Researcher: How does a small helical binder grip a site made largely of loops, where greasy rings lie among charges and backbone groups that need polar partners? The target is a bacterial 3-keto-disaccharide hydrolase domain-containing protein.

Target sequence: MRYFLSRAFSLAAVAVVSLTLSARAADPAPVSGVDAVVKKLPATEKPIHLFDGKDLDGWDGAKEYWSVQDGAIRGANTSPVPSSTYLFTKDSYRNFRLLLEVKQTRSPKHSPMHSAVAVLGERFTDKGDNAHGFKGPLVMFCNDWGVWDAHRRNRVAPGGAGGKLEKVGEWNLIEVLAVGNHIRCAANGGLVFDFTDKPEMLKESPIGLQLHANGQPQEFLFRGLVLTKDPEDKLVTAKDEAKP

Starting minibinder: MTEDERKEEKRRRIRFLIAQILAFARRNFSPAEQKVIEKAIRSVLNDEYIDLDEQIRRLLALLAEVREARR

Structure prediction before any mutation:
Amino acid sequence: MRYFLSRAFSLAAVAVVSLTLSARAADPAPVSGVDAVVKKLPATEKPIHLFDGKDLDGWDGAKEYWSVQDGAIRGANTSPVPSSTYLFTKDSYRNFRLLLEVKQTRSPKHSPMHSAVAVLGERFTDKGDNAHGFKGPLVMFCNDWGVWDAHRRNRVAPGGAGGKLEKVGEWNLIEVLAVGNHIRCAANGGLVFDFTDKPEMLKESPIGLQLHANGQPQEFLFRGLVLTKDPEDKLVTAKDEAKP
Amino acid sequence: MTEDERKEEKRRRIRFLIAQILAFARRNFSPAEQKVIEKAIRSVLNDEYIDLDEQIRRLLALLAEVREARR
Repeated sequence: MRYFLSRAFSLAAVAVVSLTLSARAADPAPVSGVDAVVKKLPATEKPIHLFDGKDLDGWDGAKEYWSVQDGAIRGANTSPVPSSTYLFTKDSYRNFRLLLEVKQTRSPKHSPMHSAVAVLGERFTDKGDNAHGFKGPLVMFCNDWGVWDAHRRNRVAPGGAGGKLEKVGEWNLIEVLAVGNHIRCAANGGLVFDFTDKPEMLKESPIGLQLHANGQPQEFLFRGLVLTKDPEDKLVTAKDEAKP
Repeated sequence: MTEDERKEEKRRRIRFLIAQILAFARRNFSPAEQKVIEKAIRSVLNDEYIDLDEQIRRLLALLAEVREARR
């Protein structure tokens, strides 16, 4: 366990406000893989920064699990998580490219990397007291990198090469491309899956970051979190598979 | 045995394991620790990615863990 204290960053923000005439801006955060990809986006795609690196304004999740640490969103638990719970964006999206980096810094015994991005479904109150539940497609970051349809159809797409592409305990660059009913995922420069769903199973919804139902401590960090609307129907971090 | 009968047998076994875990917890742990154990049970039952067989395996593991962590 190593704390990278965000207090120095918070004090630097206060100092910048108080000392704008005499203080340099804080050194820029290290360039993430997402920043590099944003420079390569088609000119028609305008990046929306879902996360500002500072706080969870514009996000909705259980405060006991979600925080900001060293410019990243942190999902963690110190006691069992009785139902999968999500940190949601304020706005809903359909037809989007999503870029993020994810790192698991603490894993359960039976799943060394286990989280997901919830897309194209619906929020609901789960199991009486979990106001941050989700029904619908989950783009998985675990042993099974496929698509799971939480509370409906279970697994709906295999994860393909995800297990070969993942970097356990390190930052993983993820691209999720959702155009109409076509969902693709790339990880670390390689295609994970290419899945086409039935249109009626998908709806415009918030993006959700998962903390999985688990009896053991977990910790995930998320950064970048850049979205573009109405994207070009082509992955930018990996090649699509050739098709007949 | 039918698929429904096989599932019901597994559900009965799950209920039995939960009862064993909770009985042991009641005898050996504080009320606060019992709530932690209850949340761990719920995390198994509410995991959308696992089937009844995996629920049984995890509840067996939890029972072993609570017996090892006696006060």

Modeller: All structures and binding outcomes here are computed predictions, not experimental measurements.

Researcher: The first trial changes the binder's tyrosine 49 to phenylalanine. This loop residue rests against the target's His114, Met140, Trp148 and His212, and hydrogen-bonds to its Gln210.

Modeller: That is predicted to strengthen binding, and it is kept. Phe49 retains the packing without the hydrogen bond. Perhaps that bond does not repay the cost of stripping water from the hydroxyl.

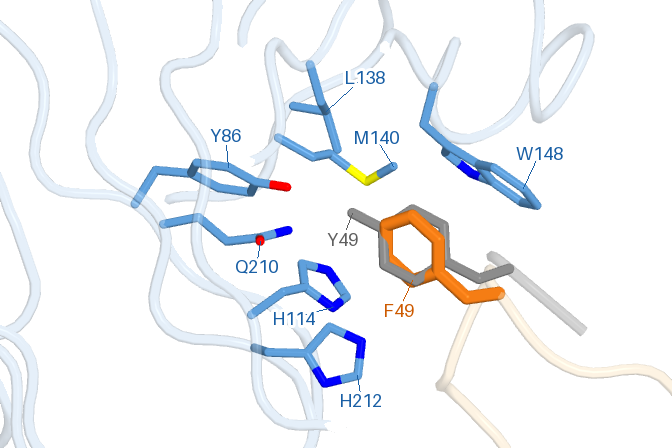
Tyrosine 49 to phenylalanine near His114, Met140, Trp148, Gln210 and His212, with the old side chain gray, the new one orange and target residues blue. These views use one predicted model apiece and draw its polar contacts as dashes; a bond that most other predictions lack is treated as absent in the text.

Researcher: What about glutamate 68 to lysine? In helix 3, its backbone hydrogen-bonds to the target's Arg2.

Modeller: Computed binding goes down against the best design so far, so Glu68 stays. Lys68 finds no lasting partner, and binder Asn46 loses contact with target Lys127. A positive charge near Arg2 may be repelled.

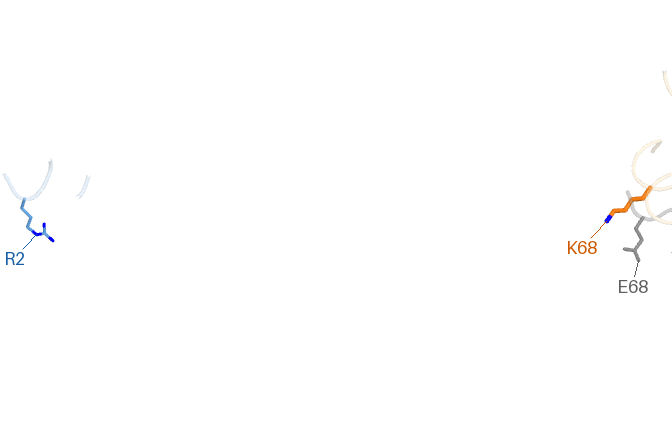
Glutamate 68 to lysine, beside target Arg2.

Researcher: Take arginine 26 to alanine with arginine 42 to glutamine. Arg26 in helix 1 has no regular target contact. Arg42 in helix 2 touches target Pro82 and forms a salt bridge with Asp129.

Modeller: Predicted binding is essentially unchanged, and the pair is not kept. Ala26 stays clear of the target, while Gln42 still touches Pro82. The lost salt bridge may be worth little.

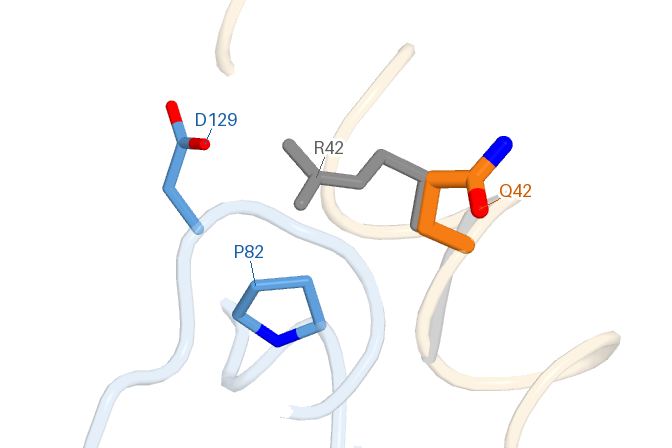
Arginine 42 to glutamine, near target Pro82 and Asp129.

Researcher: And valine 36 to threonine with serine 43 to alanine, both in helix 2? Val36 meets the target's Phe4, Leu5 and Pro80, while Ser43 touches its Asn214 and hydrogen-bonds to its Gly215 backbone.

Modeller: The pair is predicted to weaken binding and is dropped. Thr36 touches target Met1 and Pro80, leaving Phe4 and Leu5. Ala43 keeps Asn214 but lacks the hydroxyl for the hydrogen bond. Either loss could matter.

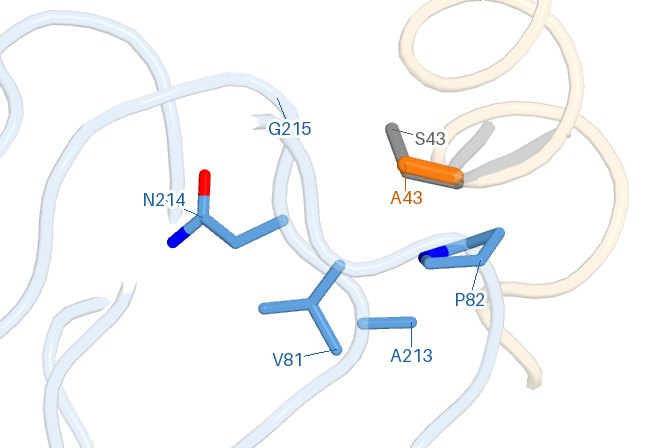
Serine 43 to alanine, near target Asn214 and Gly215.

Researcher: What does serine 43 to lysine do alone, at that same contact with Asn214 and Gly215?

Modeller: Computed binding goes down sharply, so serine remains. No reliable bound arrangement emerges. A long, charged chain probably cannot fit where serine approaches the target's backbone.

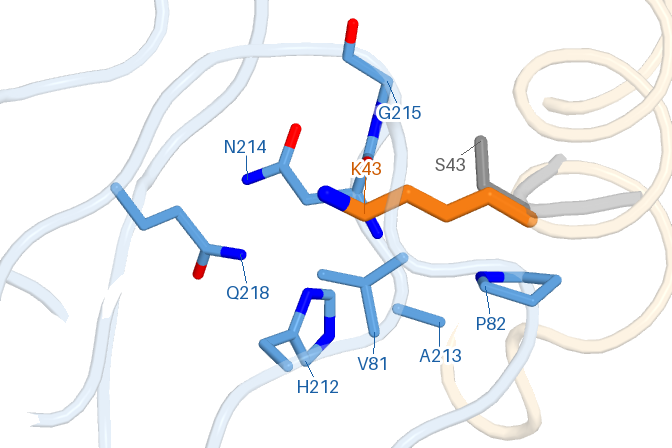
Serine 43 to lysine, overlaid on the earlier design's pose near target Asn214 and Gly215.

Researcher: Next is isoleucine 37 to alanine with arginine 42 to proline, in helix 2. Ile37 touches target Leu5, and Arg42 meets Pro82 and Asp129.

Modeller: This is predicted to be very harmful, and neither is kept. The binder's placement becomes uncertain. Proline lacks the backbone amide hydrogen a helix uses, and alanine removes hydrophobic bulk, so either could be responsible.

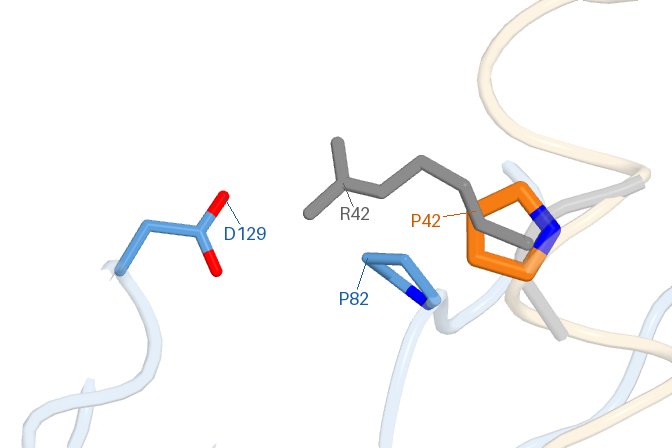
Arginine 42 to proline, placed on the earlier design's pose beside target Pro82 and Asp129.

Researcher: How about phenylalanine 29 to tyrosine with serine 43 to alanine? Phe29, in a binder loop, leans on target Leu5, while Ser43 meets Asn214 and Gly215.

Modeller: Predicted binding is greatly reduced, and both are discarded. Tyr29 only grazes Leu5, and Ala43 touches Asn214 without bonding to Gly215. Binder Asp47 gains packing against target His212, apparently too little to compensate.

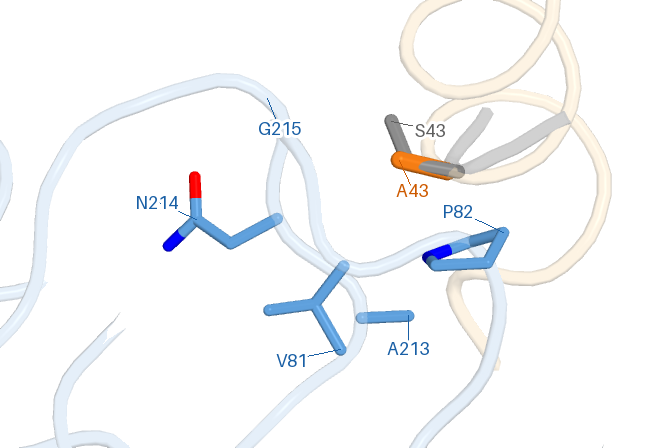
Serine 43 to alanine, with target Pro82, Asn214 and Gly215.

Researcher: Consider phenylalanine 49 to glutamine with glutamate 65 to isoleucine. Phe49 occupies the target pocket of His114, Met140, Trp148 and His212. Glu65, in helix 3, touches target Met1 and hydrogen-bonds to its backbone.

Modeller: The pair is predicted to weaken binding severely and is set aside. There is no dependable pose to inspect. A polar amide may replace the ring poorly, but its effect cannot be separated from that of Ile65.

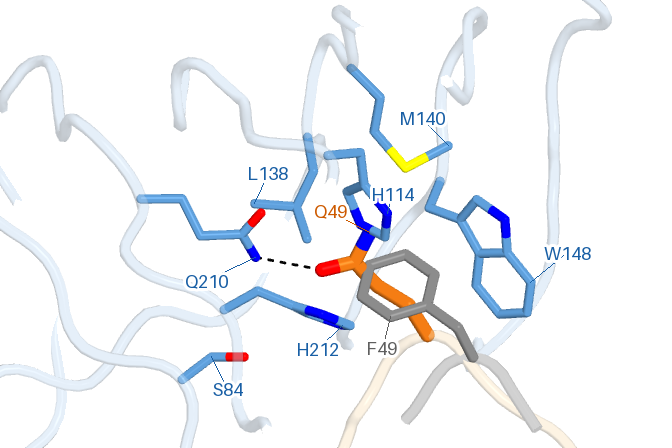
Phenylalanine 49 to glutamine, among target His114, Met140, Trp148 and His212.

Researcher: And phenylalanine 29 to tyrosine alone, at the Leu5 contact?

Modeller: Computed binding goes down, so Phe29 stays. Tyr29 makes no persistent contact, perhaps because its hydroxyl prefers water to leucine. The decline is larger when Ala43 accompanies it, suggesting that Ser43 contributes too.

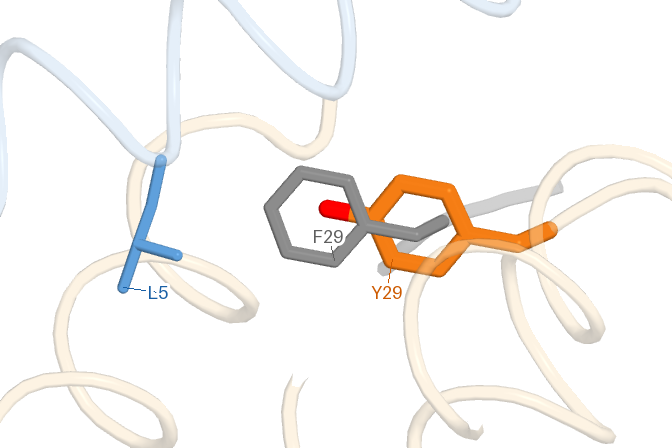
Phenylalanine 29 to tyrosine, beside target Leu5.

Researcher: What about arginine 42 to glutamine with alanine 61 to glutamate? Arg42 meets target Pro82 and Asp129, while Ala61 in helix 3 has no consistent partner.

Modeller: Predicted binding is improved, and both join Phe49 in the best design so far. Gln42 keeps only Pro82. Glu61 forms a salt bridge with target Lys109 and a hydrogen bond with His110. Those interactions plausibly explain the gain, though this trial does not separate the changes.

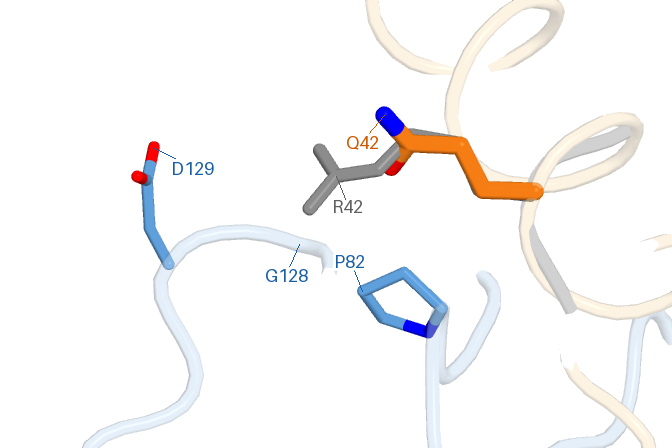
Arginine 42 to glutamine, near target Pro82, Gly128 and Asp129.

Researcher: Next is glutamate 48 to valine. This loop residue now lies against target Ala150.

Modeller: It is predicted to be very harmful, so Glu48 remains. Val48 still touches Ala150, and the contacts do not explain the result.

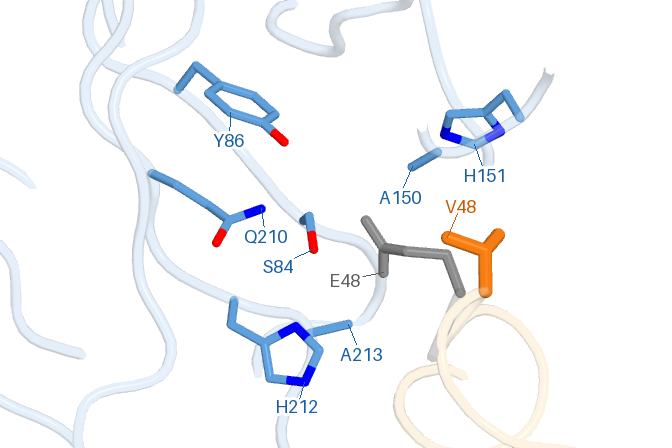
Glutamate 48 to valine, near target Ser84, Ala150 and His151.

Researcher: And arginine 71 to tyrosine, at the binder's tail, where it has no stable target contact?

Modeller: Computed binding goes down steeply, and Arg71 stays. The binder can no longer be placed with confidence, and no lost contact at this position accounts for that.

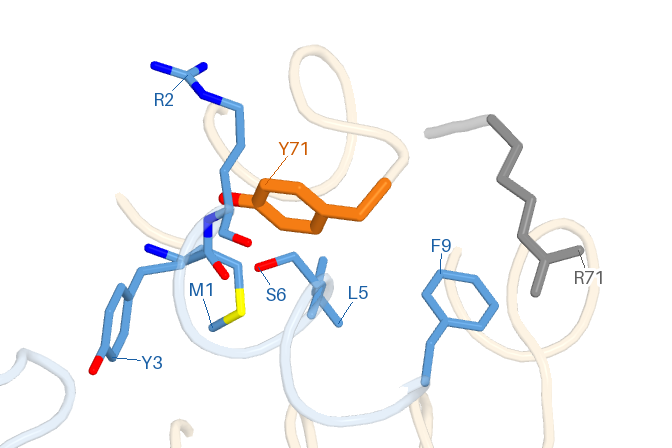
Arginine 71 to tyrosine, overlaid on the earlier design's pose near target Met1, Arg2 and Leu5.

Researcher: Take lysine 39 to phenylalanine with serine 43 to proline, both in helix 2. Lys39 lies against target Pro80, and Ser43 meets Asn214 and Gly215.

Modeller: Predicted binding is greatly reduced, with no trustworthy pose, and neither is kept. Proline removes the hydroxyl and may distort the helix, though the bulky Phe39 could also contribute.

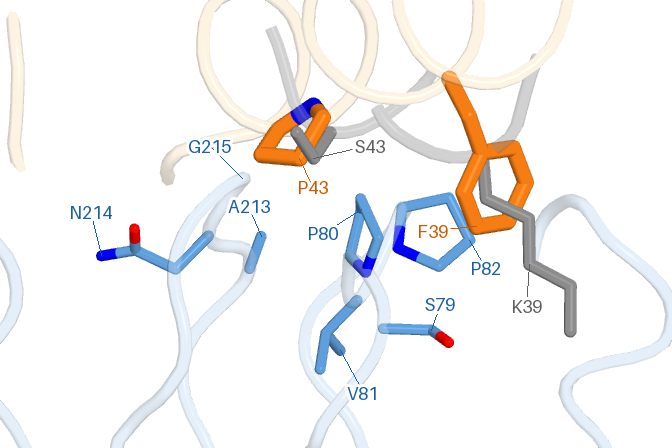
Serine 43 to proline and lysine 39 to phenylalanine, near target Pro80, Asn214 and Gly215.

Researcher: What of phenylalanine 29 to leucine, where the ring touches target Leu5?

Modeller: That is predicted to weaken binding greatly and is dropped. Leu29 holds no contact, and binder Val36 also loses Leu5. Being hydrophobic seems insufficient here, and the ring's reach and shape may support the neighbouring packing.

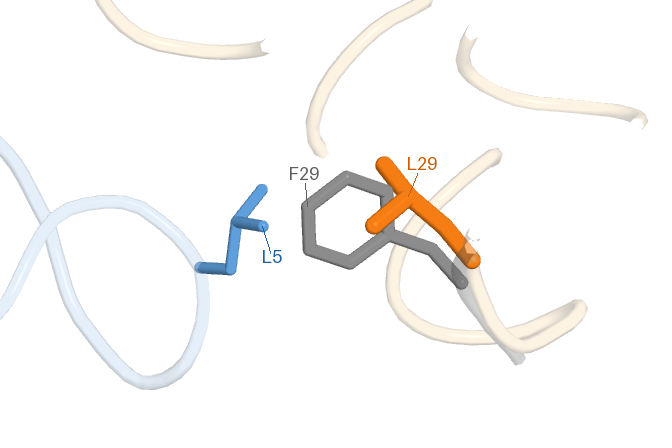
Phenylalanine 29 to leucine, beside target Leu5.

Researcher: And glutamate 61 to isoleucine? Glu61 pairs with target Lys109 and hydrogen-bonds to His110.

Modeller: Computed binding goes down, so Glu61 stays. Isoleucine loses both interactions and gains no lasting contact, supporting the inference that the carboxylate itself is useful.

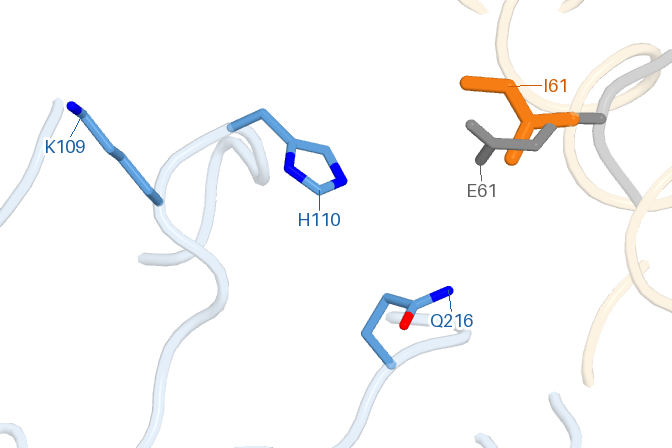
Glutamate 61 to isoleucine, near target Lys109, His110 and Gln216.

Researcher: Consider serine 43 to alanine with phenylalanine 49 to methionine. Ser43 meets Asn214 and Gly215, and Phe49 sits in the target's aromatic pocket.

Modeller: The pair is predicted to be harmful and is not kept. Ala43 retains Asn214 but loses its hydrogen bond. Met49 touches His114, Met140 and Trp148 but misses His212, while binder Glu48 gains a hydrogen bond to the backbone of target His151. Methionine may fill the pocket less fully, but either change could explain the decline.

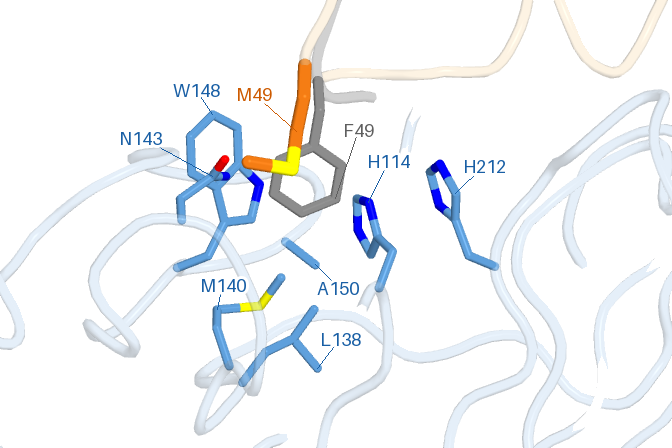
Phenylalanine 49 to methionine, among target His114, Met140, Trp148 and His212.

Researcher: How about serine 43 to asparagine with glutamate 61 to lysine? Their target partners are Asn214 and Gly215, and Lys109 and His110, respectively.

Modeller: Predicted binding is sharply reduced, and both are discarded. The bound arrangement is uncertain. Asparagine may crowd the target loop, and lysine may repel Lys109.

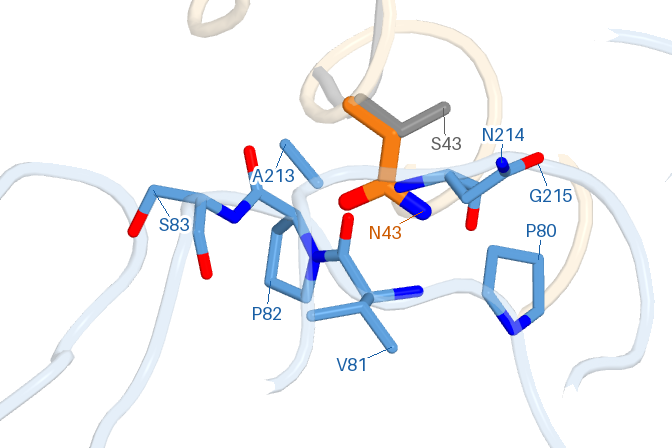
Serine 43 to asparagine, placed on the earlier design's pose near target Pro82, Asn214 and Gly215.

Researcher: And phenylalanine 29 to asparagine, again at the Leu5 contact?

Modeller: Computed binding goes down a long way, so Phe29 stays. Asn29 has no regular partner, and the binder's Glu33 and Val36 both lose Leu5. A small polar group probably cannot hold this hydrophobic cluster together.

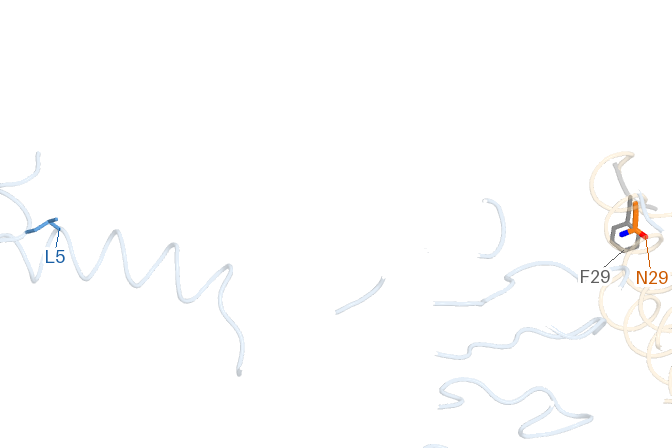
Phenylalanine 29 to asparagine, beside target Leu5.

Researcher: Which design is best overall?

Modeller: It carries tyrosine 49 to phenylalanine, arginine 42 to glutamine and alanine 61 to glutamate. Predicted binding is greatly improved over the start, and the interface is modelled with confidence.

Final sequence: MTEDERKEEKRRRIRFLIAQILAFARRNFSPAEQKVIEKAIQSVLNDEFIDLDEQIRRLLELLAEVREARR

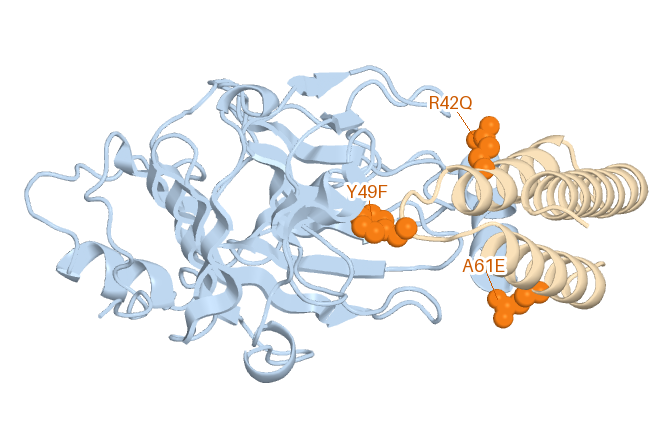
The whole final complex, with the target pale blue, the binder pale orange and side chains that differ from the start as orange spheres.

Researcher: So what does this target want from a binder?

Modeller: The predictions favor phenylalanine at binder position 49, against the target's His114, Met140, Trp148 and His212, and glutamate at 61, facing its Lys109 and His110. At 29, beside target Leu5, they prefer phenylalanine to tyrosine, leucine or asparagine. Helix 2 covers target Pro80 and Pro82, with glutamine acceptable at 42 and a small hydrogen-bonding serine at 43 reaching the target's Gly215 backbone. Every variant replacing that serine has weaker predicted binding, though only lysine appears alone.

They also favor keeping the binder's Glu68, which ends up in a salt bridge with target Arg2, and its Glu48 and Arg71, for unclear reasons. They argue against lysine at 43 or 68 and, less certainly because the changes come in pairs, against proline in helix 2, lysine at 61, threonine at 36 and non-aromatic residues at 49.